Gp15 is a protein from Listeria, and the sequence considered here may be a single domain of it. The site is made mostly of loops, bordered by short pieces of strand and helix.

Target sequence: MAADEFMYDANEVQTVRDGVTLFGFGDGDMVKGSRDSNRAEAKVDAQGFGTMSKNNNSLGTVTVTISASSPCYPQLVKDAKAGKIAPLWVHHKKEFFGGTKAFIEKDPDVSYGKESGQRDFVFKILDYDHDFNS

The binder is a nanobody, numbered sequentially along its chain rather than by an antibody convention.

Starting sequence: QVQLQESGGGVVGPGGSLRLACAFSGRISRILEVAWFRQTPGEERDFVAAIRMKSGLKSYGDFVEGRFTITRDNAKNTVNLQMNFLKPEDTADYYCAADVKLSSGETEVYWGQGTQVTVSS

Predicted structure:
Amino acid sequence: MAADEFMYDANEVQTVRDGVTLFGFGDGDMVKGSRDSNRAEAKVDAQGFGTMSKNNNSLGTVTVTISASSPCYPQLVKDAKAGKIAPLWVHHKKEFFGGTKAFIEKDPDVSYGKESGQRDFVFKILDYDHDFNS
Amino acid sequence: QVQLQESGGGVVGPGGSLRLACAFSGRISRILEVAWFRQTPGEERDFVAAIRMKSGLKSYGDFVEGRFTITRDNAKNTVNLQMNFLKPEDTADYYCAADVKLSSGETEVYWGQGTQVTVSS
């Protein structure tokens, strides 16, 4: 199995918002990141000749899911209300993604049950980057 | 479930040292991450330090500036915060918090009662 070869441990993922490591993620991958647009587009003209054009749109999206009981949750709600733009970086070993200009685009849905529940924050990243540290 | 008890707070002069301990009892195998926070009157709790219980990965708040060290002692079921070169602005209530996996698969953060640190000039 390919997954057995990677030795993945969700406990080694860290998410940093405005210089503060977020706490209360639990056991699992509660963070996802993606570039909103393709890096490049291919076209084939009427003669069958292919070309490539680069897309410089650096928008990305990072979804962060934390426990409602996390001490970080109230601050993220304040950030969302203020429209705060600040760094958001996700690291696993040498891999990282995120950016320096991140704001919360979508507040989490709020619910209560037997347990406090989870809260999903959707960040829009103006300068999305995904790379490895050298 | 999981109970946390802080100890080691007290009064110390500037430049002094204190060692805080967070002791766990209950279903301690479900603890995923432990953190220290501090709170001064009229302010919100500030992140001090955290340690991932499985990997040992540590993180610190910017104001720590290398002065504090978080460690775990699995034999004693504690997480300790060694605080050196203390300043009057480190005066606060210090709380430990544990992020705990529940049987539902979700997680929940549990807190201790806190321990007071006073750095008097």

The target loop from F23 to D27 meets the nanobody's CDR1 and CDR3, with several binder side chains gathered around F23. CDR2 faces target residues D9 to Q14, while CDR3 also reaches S67 to P71 and E115 to Q118. All structures, and all verdicts on whether binding rises, falls or holds, come from computation rather than measurement. Each step mutates the baseline, the best design so far.

The first step is K54L in CDR2, where the lysine lies against the target's D9 and N11. Predicted binding is weaker, and the mutant cannot be placed reliably on the target. Leucine gives up a positive charge beside an aspartate and probably suits this polar patch less well. K54 stays.

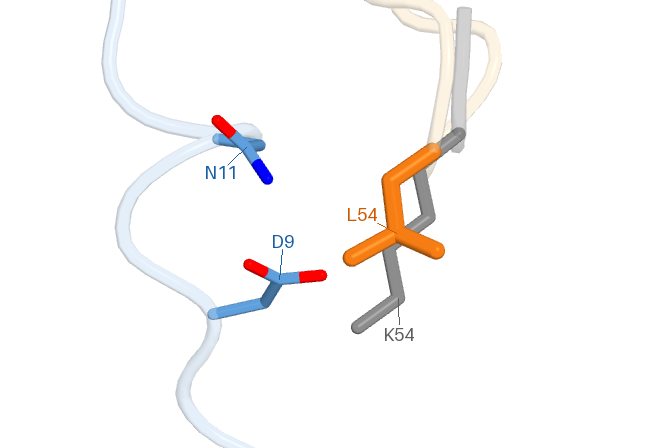
K54L beside target D9 and N11, with the old side chain gray, the new one orange and target residues blue. In every panel, a dashed line is a polar contact in that particular model; the text counts only contacts that most of the models share.

L102E changes a CDR3 leucine that rests on the target's E115. Predicted binding is essentially unchanged, so the leucine is retained. The glutamate still touches E115, now bringing two negative charges together. That this is tolerated suggests a position open to solvent, where water can screen the repulsion.

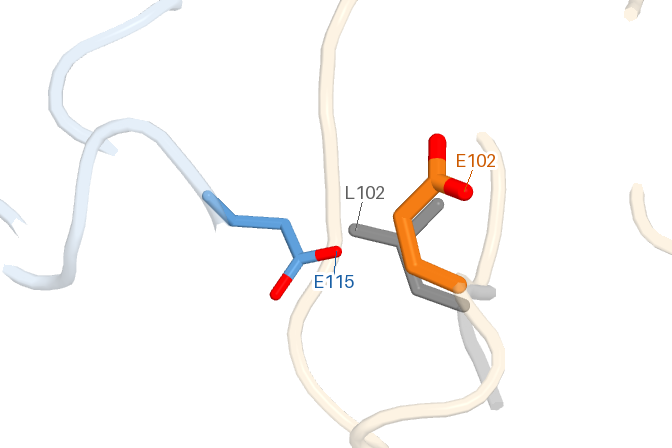
L102E with target E115.

In CDR2, S55 hydrogen-bonds to the target's N11 through both its backbone and its side chain. S55Y is predicted to impair binding and is set aside. No dependable model of the complex results, but a plausible reason is that tyrosine holds its hydroxyl too far out, on too bulky a ring, to stand in for serine.

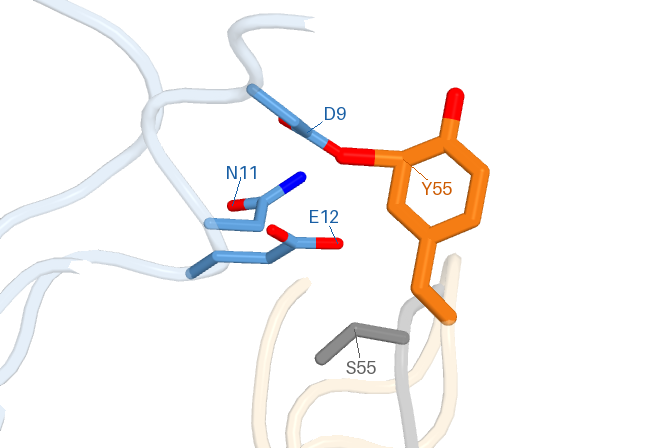
S55Y near target D9, N11 and E12.

The next step combines E33D in CDR1 with D99V in CDR3. Both original residues touch the target's F23, and D99 also contacts G24 and hydrogen-bonds to the backbone of F25 and G26. The double mutant is predicted to bind far more weakly and is dropped, its placement uncertain. Valine has no side-chain group for hydrogen bonding and aspartate has less reach than glutamate, so either could be responsible.

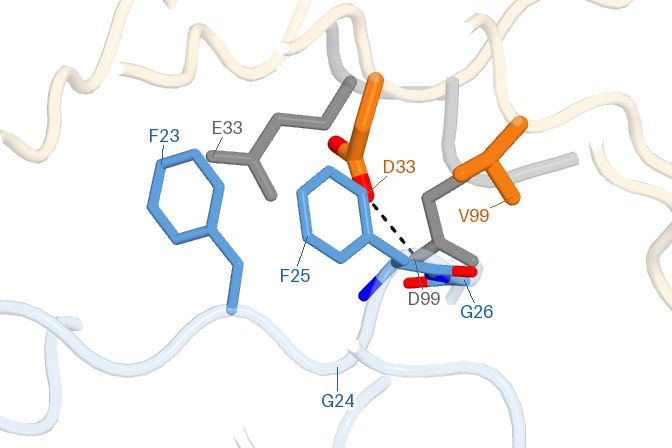
D99V and E33D at target F23, G24, F25 and G26.

L57N and D99Y alter the CDR2 leucine lying on target E12 and Q14, along with the same backbone-binding aspartate. Predicted binding is much weaker, again without a trustworthy arrangement of the two proteins. Tyrosine may be too large for the space beside F23, although the loss of leucine's nonpolar surface could also count. Neither mutation is kept.

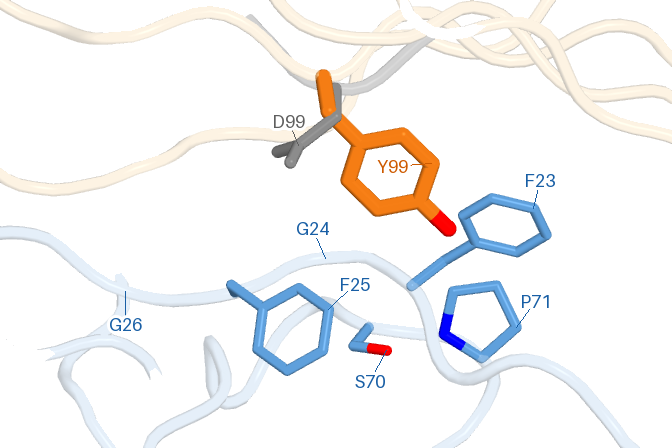
D99Y with target F23 to G26, S70 and P71.

V34, in CDR1, only grazes the target's F23. With V34T, predicted binding holds about level and the baseline stands. Threonine makes the same marginal contact, while binder K54 slips away from target N11. A replacement of similar shape at a position so little involved would be expected to matter little.

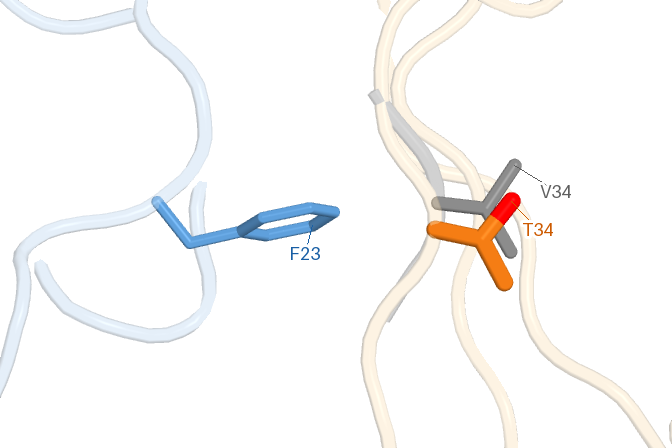
V34T near target F23.

D99N exchanges the carboxylate that bonds to the target backbone at F25 and G26 for an amide. This is predicted to improve binding, and it becomes the baseline. Asparagine still lies against F23 and G24 and keeps the bond to F25, though not the one to G26. Binder E33 gains a hydrogen bond to the backbone of G24, and S55 now bonds to the backbone of N11 in place of its earlier links to that residue. The likely advantage is the same shape without the charge: E33 and position 99 both sit at F23, where two carboxylates would repel each other and be costly to shield from water.

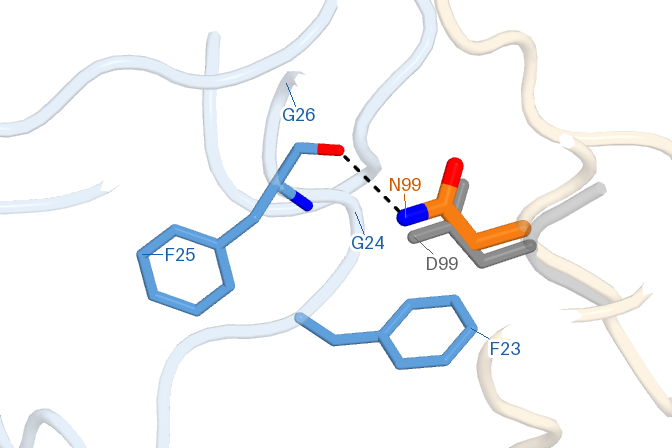
D99N against target F23, G24, F25 and G26.

E33M comes together with L102K. In the new baseline, E33 touches target F23 and hydrogen-bonds to the backbone of G24 and F25, while L102 rests on E115. Predicted binding is far weaker, and the pair is discarded. With no reliable complex to inspect, the cause is open. Lysine would seem a natural partner for E115, whereas methionine cannot replace glutamate's hydrogen bonds, so suspicion falls more on E33M.

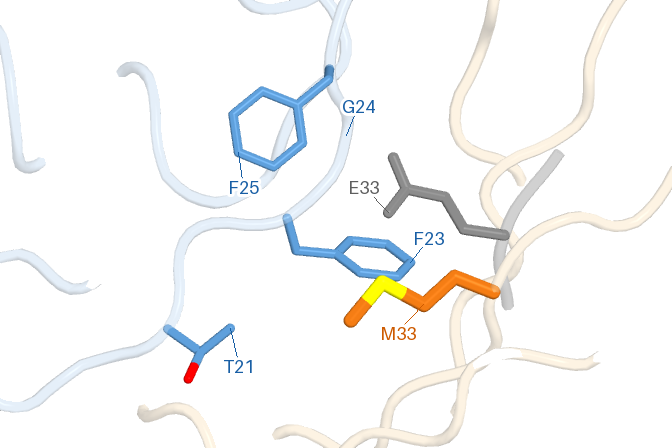
E33M with target T21, F23, G24 and F25.

T107S and E108D each trim a CDR3 side chain. T107 touches target G26 and D27, bonds to the backbone of F25 and uses its own backbone to bond with S67; E108 hydrogen-bonds to S116. Predicted binding is much the same, and neither is carried forward. Of threonine's contacts, serine keeps only the S67 bond, while aspartate bonds to both S69 and S116. Losses and gains may simply balance.

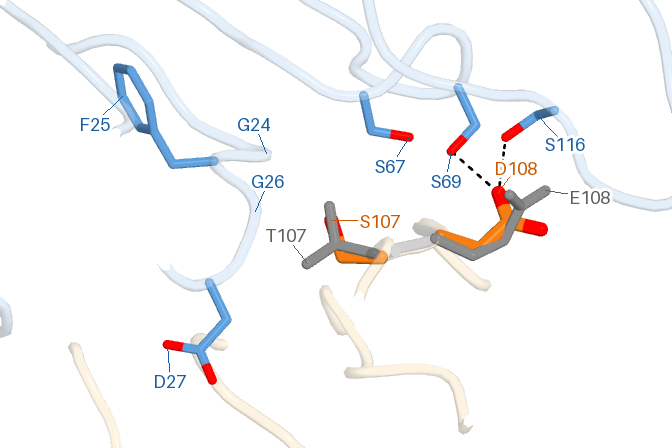
T107S and E108D among target G24 to D27, S67, S69 and S116.

R52K changes a CDR2 arginine that leans on target N11 and hydrogen-bonds to the backbone of N11 and V13. The mutant is predicted to bind more tightly and takes over as the baseline. Lysine keeps the contact with N11 and the bond to V13. Binder L57 shifts from E12 to V13 and E108 gains a bond to the backbone of S116, although E33 loses its bond to G24. The contacts give no clear explanation; perhaps the smaller charged tip fits this loop more easily while still serving its backbone carbonyls.

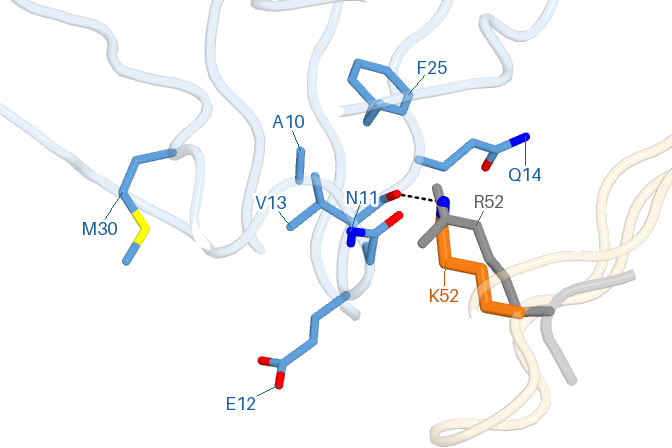
R52K with target A10 to Q14, F25 and M30.

S59T and N99Y follow. S59, in CDR2, touches target T21, and N99 lies against F23 and G24 while bonding to the F25 backbone. Predicted binding is much weaker, no convincing complex emerges, and both are rejected. Neither is tested alone, but tyrosine at 99 has now accompanied a large loss with different partners, which points to crowding there.

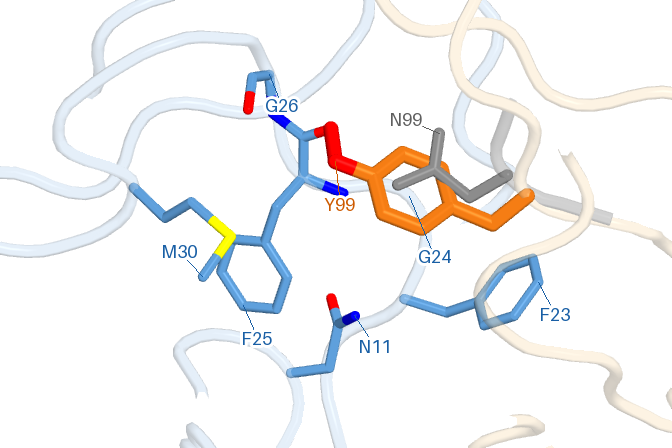
N99Y with target N11, F23 to G26 and M30.

In CDR3, A98I enlarges a residue that scarcely reaches target F23, and T107D replaces the threonine that touches G26 and bonds to the F25 backbone and S67. Together they are predicted to impair binding severely, so the baseline is unchanged. Isoleucine makes no better contact with F23. Aspartate keeps the G26 and S67 contacts but loses the F25 bond, amid smaller gains and losses elsewhere. It may be a poor substitute for a hydroxyl that can donate a hydrogen bond, or isoleucine may strain the nanobody's own packing.

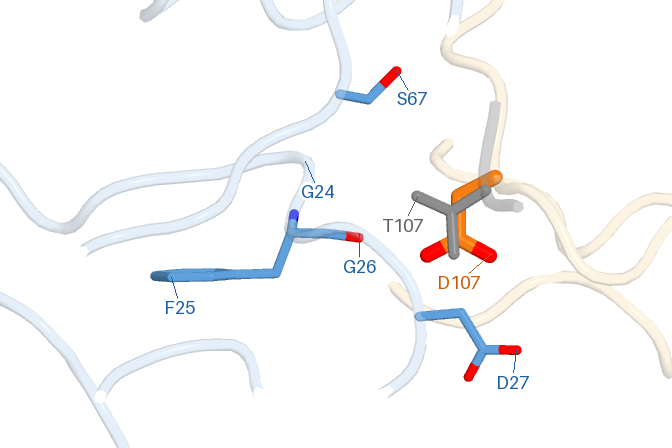
T107D beside target G24 to D27 and S67.

E106D is paired with T107S. E106 sits close to the like-charged target E115, and T107 holds the same contacts with F25, G26 and S67. Predicted binding is stronger, and both mutations join the baseline. D106 remains near E115 but settles against G117 and Q118. S107 bonds to the backbone of G24 instead of F25, and its own backbone bonds to Q118 as well as S67. Binder E33 gains bonds to the G24 and F25 backbone and L32 gains contact with G26, while F37 loses touch with F23 and V109 with P71. The smaller side chains may let CDR3 seat more closely. Neither can take sole credit, particularly as T107S brought no gain alongside E108D.

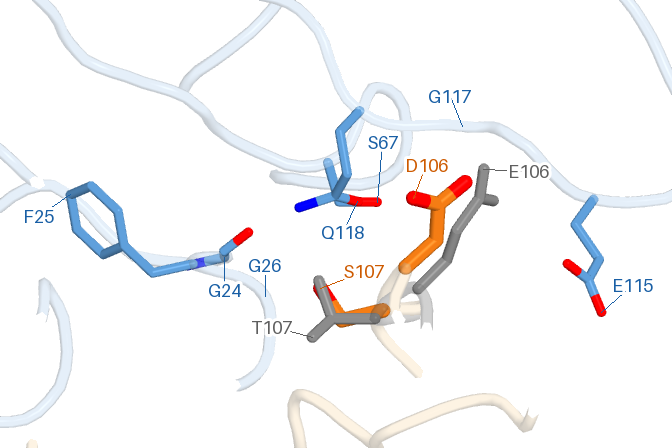
T107S and E106D with target G24 to G26, S67, E115, G117 and Q118.

N99S shortens the asparagine that touches target F23 and G24 and bonds to the F25 backbone. This mutant is predicted to bind far more weakly, and N99 remains. Serine keeps the F23 contact and the F25 bond but no longer reaches G24. Binder E33 loses its bonds to G24 and F25, and K52 switches from the backbone of A10 to that of V13. Being neutral and polar is apparently not enough: the side chain must also fill the space and support its neighbor.

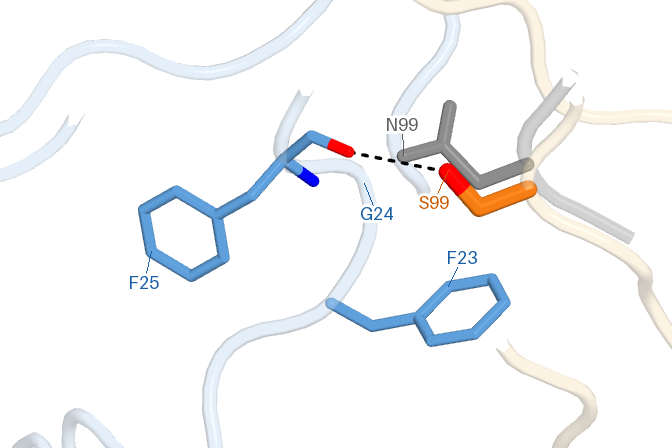
N99S against target F23, G24 and F25.

L57F and L102F put aromatic rings in place of leucines that rest on target V13 and Q14, and on E115, respectively. Predicted binding is much weaker, and the leucines stay. F57 touches Q14 but not V13, and F102 still touches E115. Binder D106 loses contact with Q118, while V109 regains P71. Neither ring finds a new partner, so the added bulk may be unhelpful, but these modest changes do not explain so large a loss.

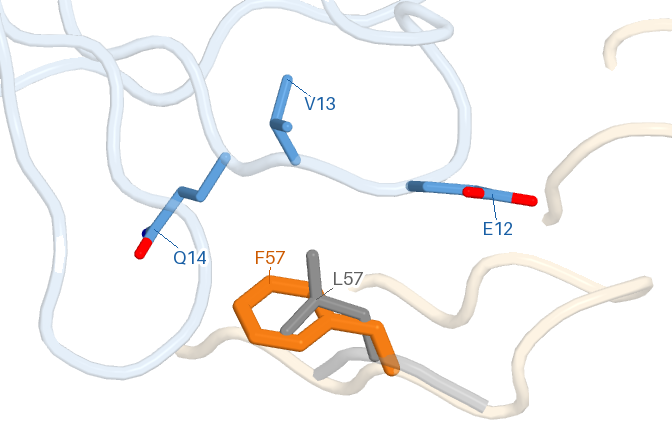
L57F with target E12, V13 and Q14.

N99D restores the starting aspartate in place of the amide that touches F23 and G24 and bonds to F25. The reversal is predicted to impair binding greatly and is not adopted. Aspartate keeps those contacts and recovers its bond to the G26 backbone, but binder E33 loses its bonds to G24 and F25, and K52 again moves from A10 to V13. This fits the idea that a second carboxylate displaces E33. An extra hydrogen bond at one residue can cost more at its neighbor.

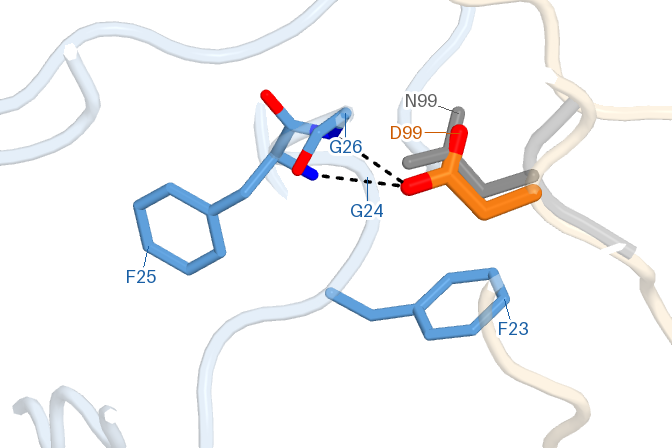
N99D against target F23, G24, F25 and G26.

The best design overall carries R52K, D99N, E106D and T107S. Its predicted binding is far stronger than that of the starting nanobody, and its interface is modelled with confidence.

Final sequence: QVQLQESGGGVVGPGGSLRLACAFSGRISRILEVAWFRQTPGEERDFVAAIKMKSGLKSYGDFVEGRFTITRDNAKNTVNLQMNFLKPEDTADYYCAANVKLSSGDSEVYWGQGTQVTVSS

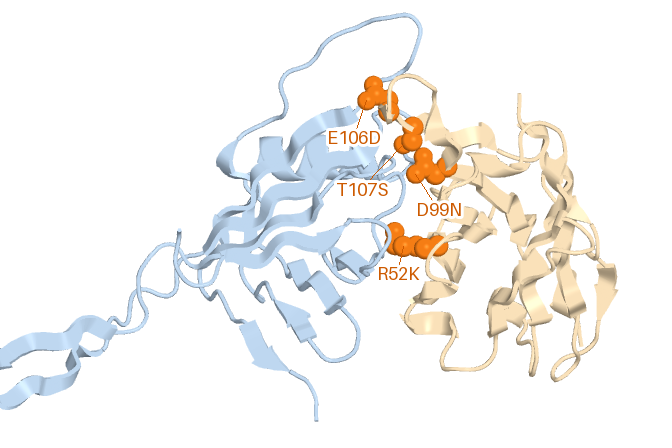
The whole final complex, with the target pale blue, the binder pale orange and side chains that differ from the start as orange spheres.

The predictions favor a binder that surrounds the target's F23 and satisfies the backbone beside it. In this nanobody, A35, A97 and V109 supply nonpolar contact with the ring, while E33, N99 and S107 hydrogen-bond to G24 and F25. The clearest preference is for asparagine at 99, a neutral amide of moderate size beside E33. Aspartate and serine are disfavored there, as is every tested combination containing valine or tyrosine at 99, or replacing E33.

Toward the target's A10 to Q14 loop, the predictions favor lysine over arginine at binder position 52, lysine over leucine at 54 and a small serine at 55, with leucine retained at 57. On the other side, the short D106 and S107 are favored as a pair, and S104 and E108 bond to target E115 and S116. Binder F37 and W111 cover target P71, and K101 forms a salt bridge with D27, though these positions go untested. Positions 34 and 102 tolerate threonine and glutamate without predicted gain. The main things to avoid appear to be added bulk against the target's loops and a second negative charge beside F23.